Minibinder interface with a Pseudoxanthomonas GNAT acetyltransferase

A methionine stands out at this site on the target, a GNAT superfamily N-acetyltransferase from Pseudoxanthomas. With neighboring leucines on the same helix, it forms a nonpolar patch bordered by charged side chains.

Target sequence: MNLFPALVPRGRVSPPTFPATAGYTVARVSRRDIEVLMALCDLQRDRGRSPAADDRETSAGLLELMEALFDPPLRAWAWIARDGEAAVGYAAATVGFSLLERGYYLRLESLYVDPAHHGRDVEARLLASASATAVQLGCFAVQWQQGAGLPPLQLSGASIGDGRCGMLRLSTPTAS

Starting minibinder, 67 residues: GMELLNSLVNKFLDAQEQNLFKKLVDGVEKREGRELTADEKIDLFVRFLKKANPEQYEKFKKEYGLN

Modelled complex:
């Protein structure tokens, strides 16, 4: 059941199909994943810094993070990619509403993959999971702003508009 | 006090949750620029438990008579 059943048009989506890359899985964040998620966010902020840097914790917002991810109405979604047991990347998203399209869309806010795992389609797998969630929520599209928090995404069917705004349109409902 | 807090933490949180709770307390103390009192930490523990482990929170409520 999507989170907005009465007000969201049903869309159909064919998530991107990717060749199997051994060992990688993507799952939606659970409460057990919060420490790992925070660590991945910290790695993204540090962007290639030595692990010897001070372990600075800005965890005052932890309750708000858990509220946003787990307490209805949800305000944020996140996914973790793993190579076996090792977390190697994450994506985070919110939901917006487009007055012009009169529909909900999933906005990617962050997408990060450990540089050691680049070139192995992990980013695309994370986006595929986000897109599947967007379908479940009844969104008409996944959108993102390319920039410091989001690498260039190379997906079949995606478009890049003015100002480096990417979009992957999800299927429009068919008339019945 | 702190003896009650330590008892609650050991009883209701597993090791991963205890580490996360310690990070929460440290973050709040840094933001406020002071150490929290034991009572403030217990309040924070209750709020944390509710979000981090709802099943253990229900057991906590039952044992301690919270509404």
């Amino acid at each position: 059941m999507n989170l907005f059943p009465a007000l969201v048009p049903r869309g159909r989506v064919s998530p991107p199909t990717f060749p199997a890359t051994a060992g990688y899985t993507v799952a939606r964040v659970s409460r057990r994943d919060i420490e790992v998620l925070m660590a991945l966010c910290d790695l993204q902020r540090d962007r290639g810094r030595s692990p010897a840097a001070d372990d600075r914790e800005t965890s005052a917002g932890l309750l708000e993070l858990m509220e946003a991810l787990f307490d209805p109405p949800l305000r944020a979604w996140a996914w973790i990619a793993r190579d076996g047991e090792a977390a190697v990347g994450y994506a985070a998203a919110t939901v917006g509403f487009s007055l012009l399209e009169r529909g909900y869309y999933l906005r990617l806010e962050s997408l990060y993959v450990d540089p050691a795992h680049h070139g192995r389609d992990v980013e695309a797998r994370l986006l595929a999971s986000a897109s599947a969630t967007a379908v479940q929520l009844g969104c008409f599209a996944v959108q993102w702003q390319q920039g410091a928090g989001l690498p260039p995404l190379q997906l079949s069917g995606a478009s890049i508009g003015d100002g480096r705004c990417g979009m992957l349109r999800l299927s429009t409902p068919t008339a019945s | 006090g702190m003896e009650l807090l330590n008892s609650l933490v050991n009883k209701f949180l597993d090791a991963q949750e205890q580490n996360l709770f310690k990070k929460l307390v440290d973050g709040v103390e840094k933001r406020e620029g002071r150490e929290l009192t034991a009572d403030e930490k217990i309040d924070l523990f209750v709020r944390f438990l509710k979000k981090a482990n709802p099943e253990q929170y229900e057991k906590f409520k039952k044992e301690y008579g919270l509404n």

The methionine is target M66, and the leucines are L62 and L63. At the start, binder L20 and L24 on helix 2 and R47, F48 and K51 on helix 3 cover this patch. Around it, binder D14, Q16 and E17 engage target R32, while binder N19 and K23 meet target E35.

All structures and outcomes here are computed predictions, with no laboratory measurement behind them. Each mutant is made from and compared with the working design, meaning the best design up to that point.

1. K51L is predicted to be advantageous. The lysine on binder helix 3 lies against target L63 and M66 and forms a salt bridge with D71. Leucine gives up the bridge but keeps that packing and a backbone hydrogen bond to target R31, and it also rests on target E67 and D71. Nonpolar coverage seems to be worth more here than the charge pair. L51 enters the working design.

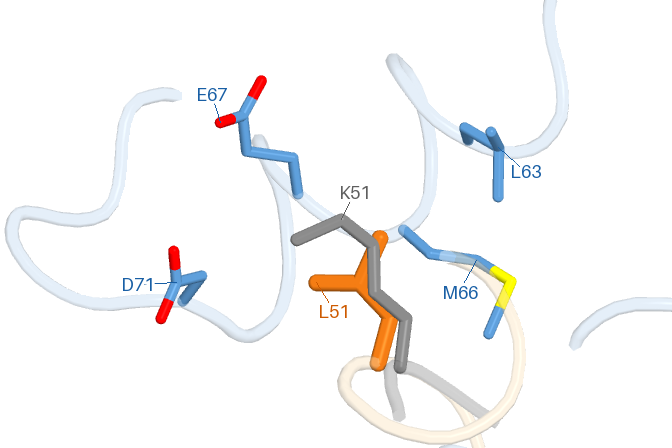
Binder K51L beside target L63, M66, E67 and D71, with the old side chain in gray, the new one in orange and target residues in blue. Each close-up shows one of several predicted models, with close polar atoms joined by dashes; some don't hold up in repeat predictions, and the text doesn't count them.

2. L20M with K23L is predicted to be tolerated, with no clear gain. On binder helix 2, M20 keeps target I34 but trades L62 for E35 and M66. Binder L23 replaces the salt bridge to target E35 with packing and makes a backbone hydrogen bond to target S59. These exchanges may offset one another, and neither mutation is kept.

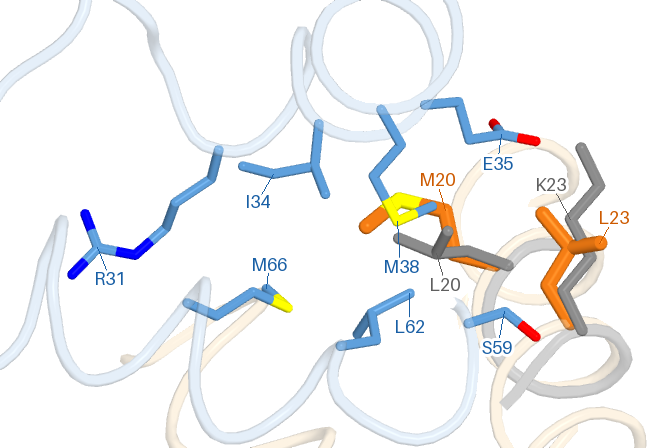
Binder L20M and K23L with target I34, E35, S59, L62 and M66.

3. The predicted effect of R47K is neutral. Arginine and lysine at this helix 3 position both lean on target L63, probably through the aliphatic stem they have in common. The working design retains R47.

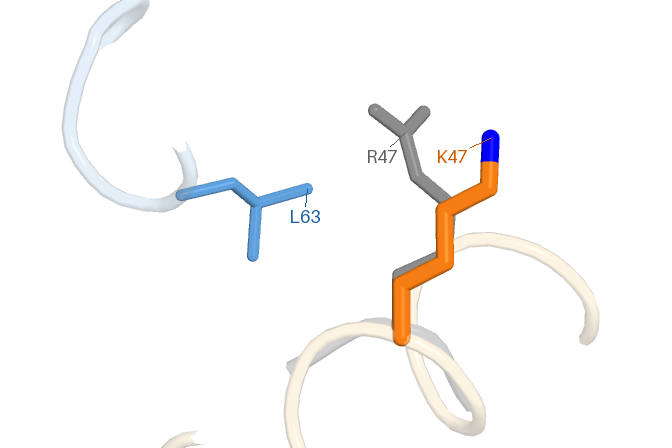
Binder R47K next to target L63.

4. L20Y is predicted to be severely damaging. The binder leucine spans target I34 and L62. Tyrosine still touches I34 but leaves L62, lying against target E35 and hydrogen bonding to the backbone of R32 and E35. The new bonds apparently cannot compensate for a large, rigid ring that fits this nonpolar spot poorly. L20 stays.

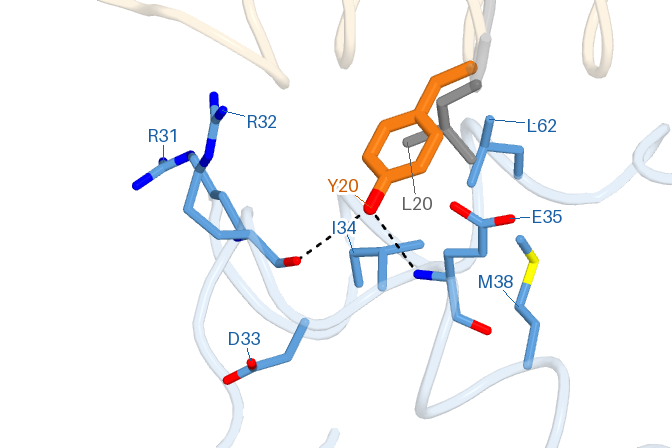
Binder L20Y among target R32, I34, E35 and L62.

5. N19K with L51K is computed to be unfavorable. Binder N19 has no stable target contact in the working design, whereas K19 forms a salt bridge with target E35. Binder K51 recovers its bridge to target D71 in place of leucine's packing there. Since this reverses the gain of mutant 1, L51K is the likelier cause. The pair is dropped.

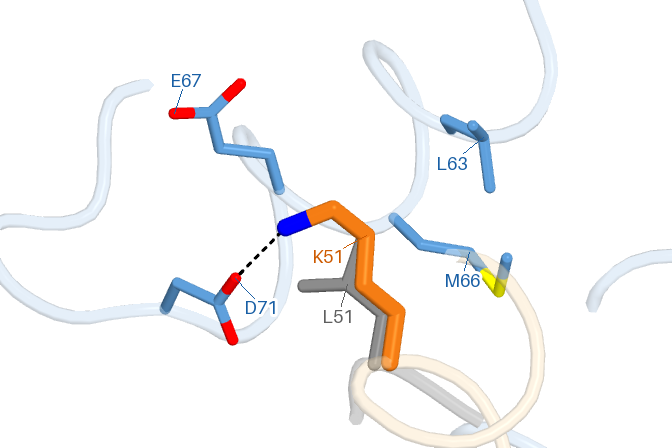
Binder L51K with target L63, M66, E67 and D71.

6. With N19K and K50R, the modelled interface improves. Neither old side chain holds a steady contact with the target. K19 on binder helix 2 now lies along target E35 and pairs with its charge, while R50 on helix 3 forms a salt bridge with target D71. Matching the acidic border of the site plausibly helps, though the share of each mutation is unknown. Both join the working design.

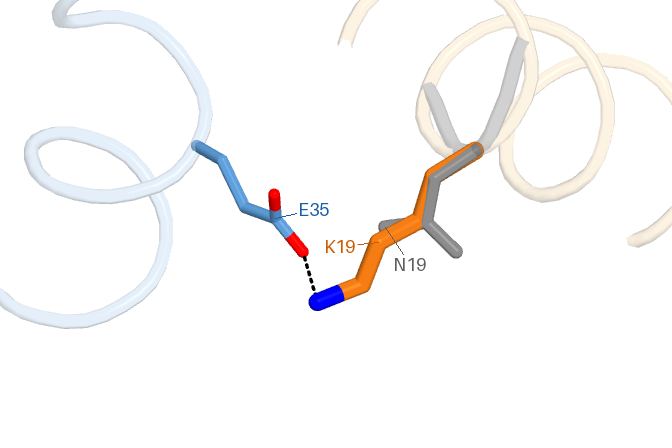
Binder N19K beside target E35.

7. The predicted effect of K19E with G27N is negative. Binder E19 loses hold of target E35, as expected for like charges. On helix 2, G27 only grazes target R56, S59 and A60, while asparagine presses on S59 and A60. Binder L20 also loses target I34, binder K30 its salt bridge to E57, and binder R31 its contact with A60. Charge reversal, added bulk or both could be responsible, and neither mutation is retained.

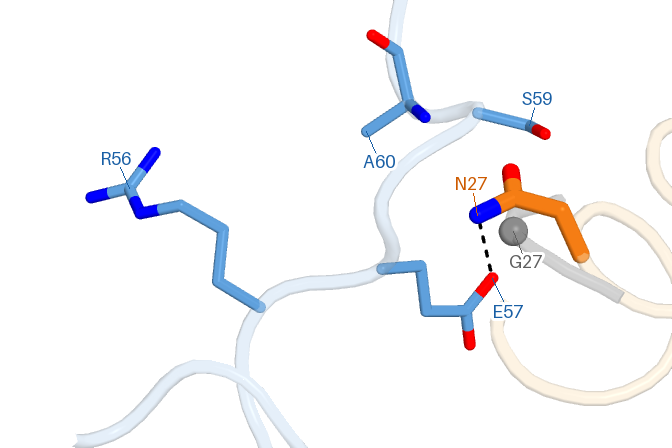
Binder G27N near target R56, E57, S59 and A60.

8. G27P with A52V is computed to be strongly unfavorable. Both positions go from glancing contact to packing, binder P27 on target S59 and binder V52 on target M66. However, binder K19 no longer lies along target E35, and binder R31 leaves target A60. Proline lacks the amide hydrogen a helix needs and may distort helix 2, although the valine could also contribute. The working design is unchanged.

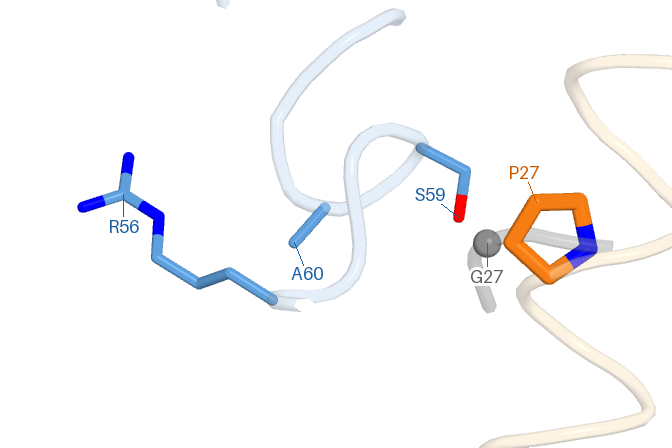
Binder G27P near target R56, S59 and A60.

9. E17F with K23M is computed to be favorable. Both helix 2 mutations exchange a salt bridge for packing. Binder F17 lies against target R31 and R32, where glutamate paired with R32, and binder M23 rests on target E35, which binder L20 now touches as well. The carbon stems of these charged target residues probably offer useful nonpolar surface. Both mutations are carried forward, with their separate effects unresolved.

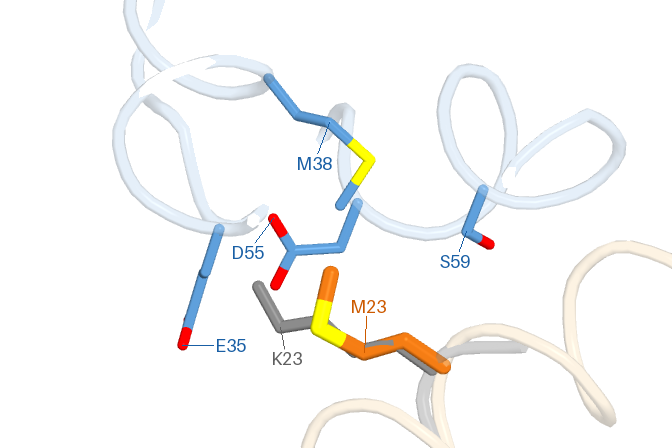
Binder K23M with target E35, M38, D55 and S59.

10. With L20F and R47V, the modelled interface deteriorates sharply. Binder F20 abandons target I34 and L62 and sits against R32 and E35, while binder K19 loses its packing on E35. Binder V47 still meets target L63, as arginine does. The resemblance to L20Y points to the aromatic ring, but valine is a weak helix former and may add to the cost. Both are discarded.

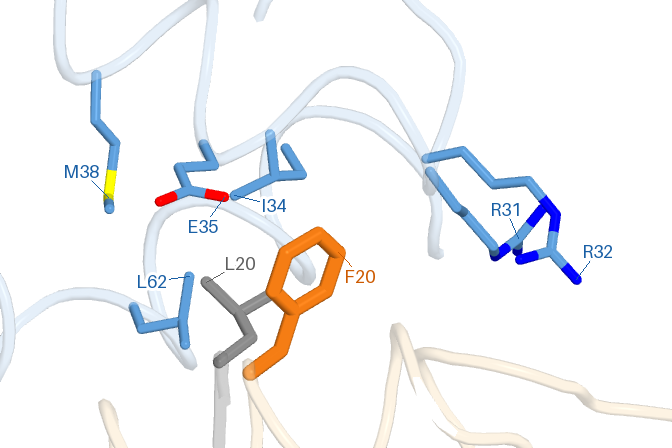
Binder L20F among target R32, I34, E35 and L62.

11. V28A is computed to be neutral. The valine on binder helix 2 only brushes target A60, and alanine makes no lasting contact. Binder R31 swaps target A60 for a salt bridge with E57, and binder K19 and L20 stop packing against target E35. Position 28 appears peripheral, and the working design keeps its valine.

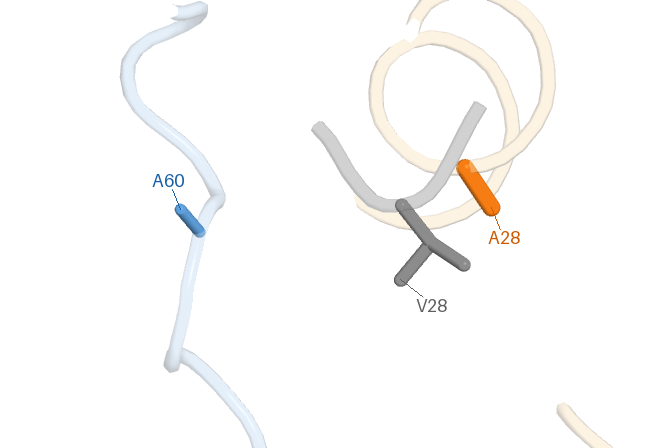
Binder V28A next to target A60.

12. F17E with M23E is predicted to be damaging. Binder E17 restores the salt bridge to target R32 at the expense of the ring's packing on target R31 and R32. Binder E23 puts a negative charge close to target E35, where methionine was resting. Lost packing and repulsion are both plausible causes, so neither takes sole blame. F17 and M23 remain.

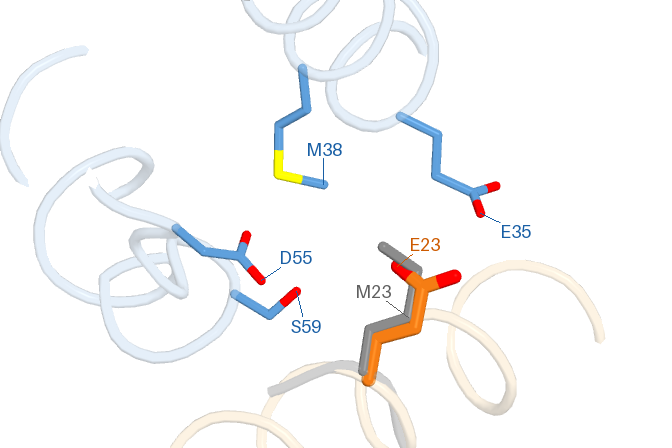
Binder M23E with target E35, M38, D55 and S59.

13. For L24I with F48M, the predicted effect is strongly negative. Binder I24 touches target L62 and L63 just as leucine does. On helix 3, however, F48 covers target L63 and M66, while methionine scarcely reaches L63. Binder L20 also shifts from target I34 and E35 to M66, and binder P54 leaves target R31. Losing the ring may unsettle the central packing, though isoleucine's different branching could matter too. Neither mutation is adopted.

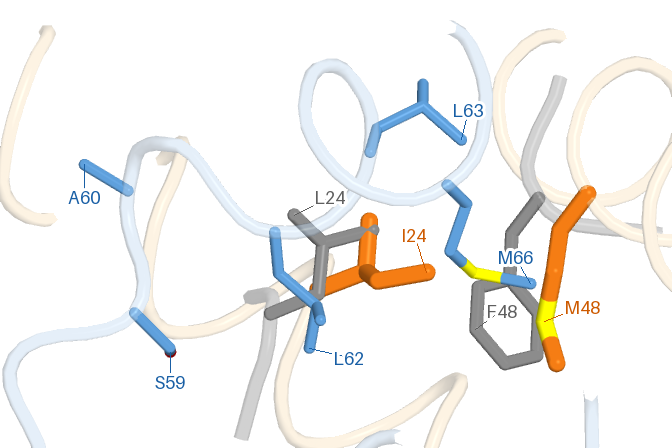
Binder L24I and F48M with target S59, A60, L62, L63 and M66.

14. K11E with K19H is predicted to be tolerated, leaving the design about level. Position 11 on binder helix 1 has no steady target contact with either side chain. Binder H19 hydrogen bonds to target E35 in place of lysine's salt bridge and packing, which suggests that a hydrogen bond donor can suffice here. The working design keeps both lysines.

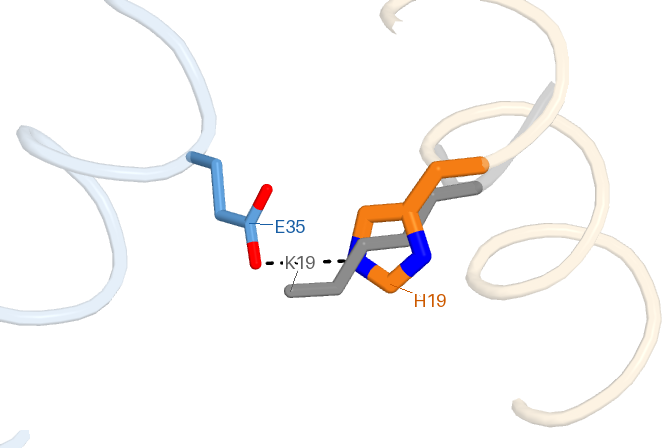
Binder K19H beside target E35.

15. With F17Y and L20I, the modelled interface deteriorates. Binder Y17 keeps target R32 but loses target R31. Binder I20 holds only target L62, letting go of I34 and E35, and binder L24 comes off L62. Isoleucine branches nearer the backbone and may be unable to span the surface that leucine covers, but the tyrosine's part is not separated. Both are set aside.

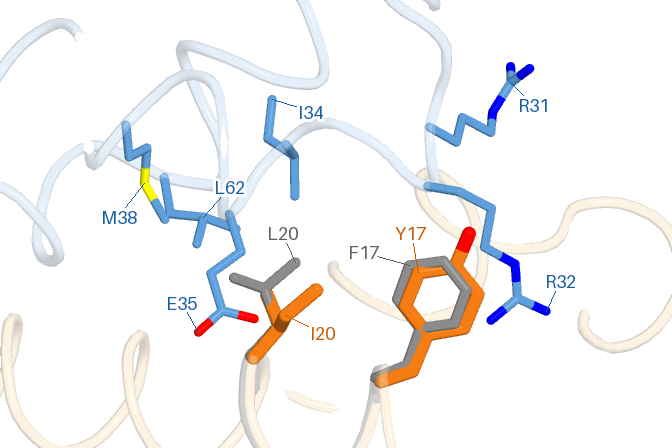
Binder L20I and F17Y with target R31, R32, I34, E35 and L62.

16. L51K alone is computed to be unfavorable. Lysine keeps target L63, M66 and the backbone hydrogen bond to target R31, but loses packing on E67 and D71. It forms a salt bridge with target D71 while binder R50 loses its own, so the two may compete for that carboxylate. The result agrees with mutants 1 and 5, and L51 stays.

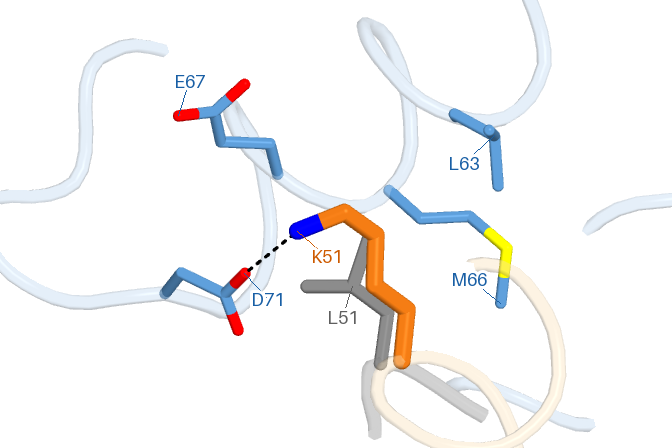
Binder L51K against target L63, M66, E67 and D71.

The best design overall carries E17F, N19K, K23M, K50R and K51L. It is predicted to be far better than the start, and its interface is modelled with confidence.

Final sequence: GMELLNSLVNKFLDAQFQKLFKMLVDGVEKREGRELTADEKIDLFVRFLRLANPEQYEKFKKEYGLN

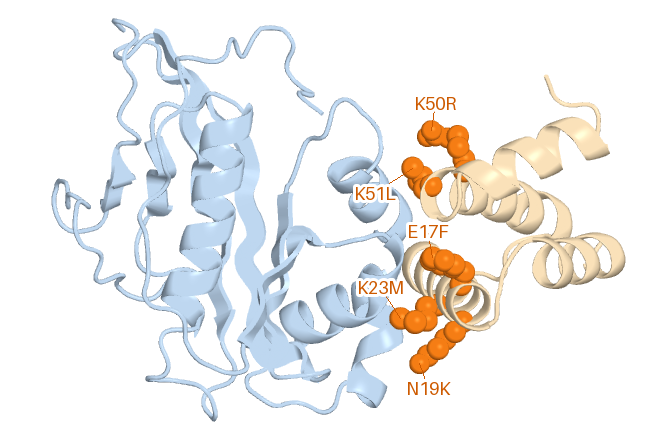
The whole final complex, with the target in pale blue, the binder in pale orange and the side chains that differ from the start as orange spheres.

The predictions favor a binder that covers target I34, L62, L63 and M66 with well-fitted nonpolar side chains. Leucine at binder position 51 has the clearest support, outdoing lysine in single mutations in both directions. Position 20 suits a leucine spanning target I34 and L62, with methionine tolerated alongside K23L. Binder L24 and F48 are best kept, although they are only tested together, and either arginine or lysine serves at position 47.

Around that center, the predictions favor a mix of packing and complementary charge, on evidence from paired mutations. Binder F17 lies on target R31 and R32, and binder M23 on target E35, while the unvaried binder D14 and Q16 supply polar partners for R32. A cation or hydrogen bond donor at binder position 19 suits target E35, and arginine at position 50 pairs with target D71.

The predictions argue against an aromatic ring at binder position 20 and lysine at 51. With less certainty, since each comes with another mutation, they also disfavor isoleucine at 20, glutamate at 19 or 23 near target E35, and proline or asparagine in place of binder G27.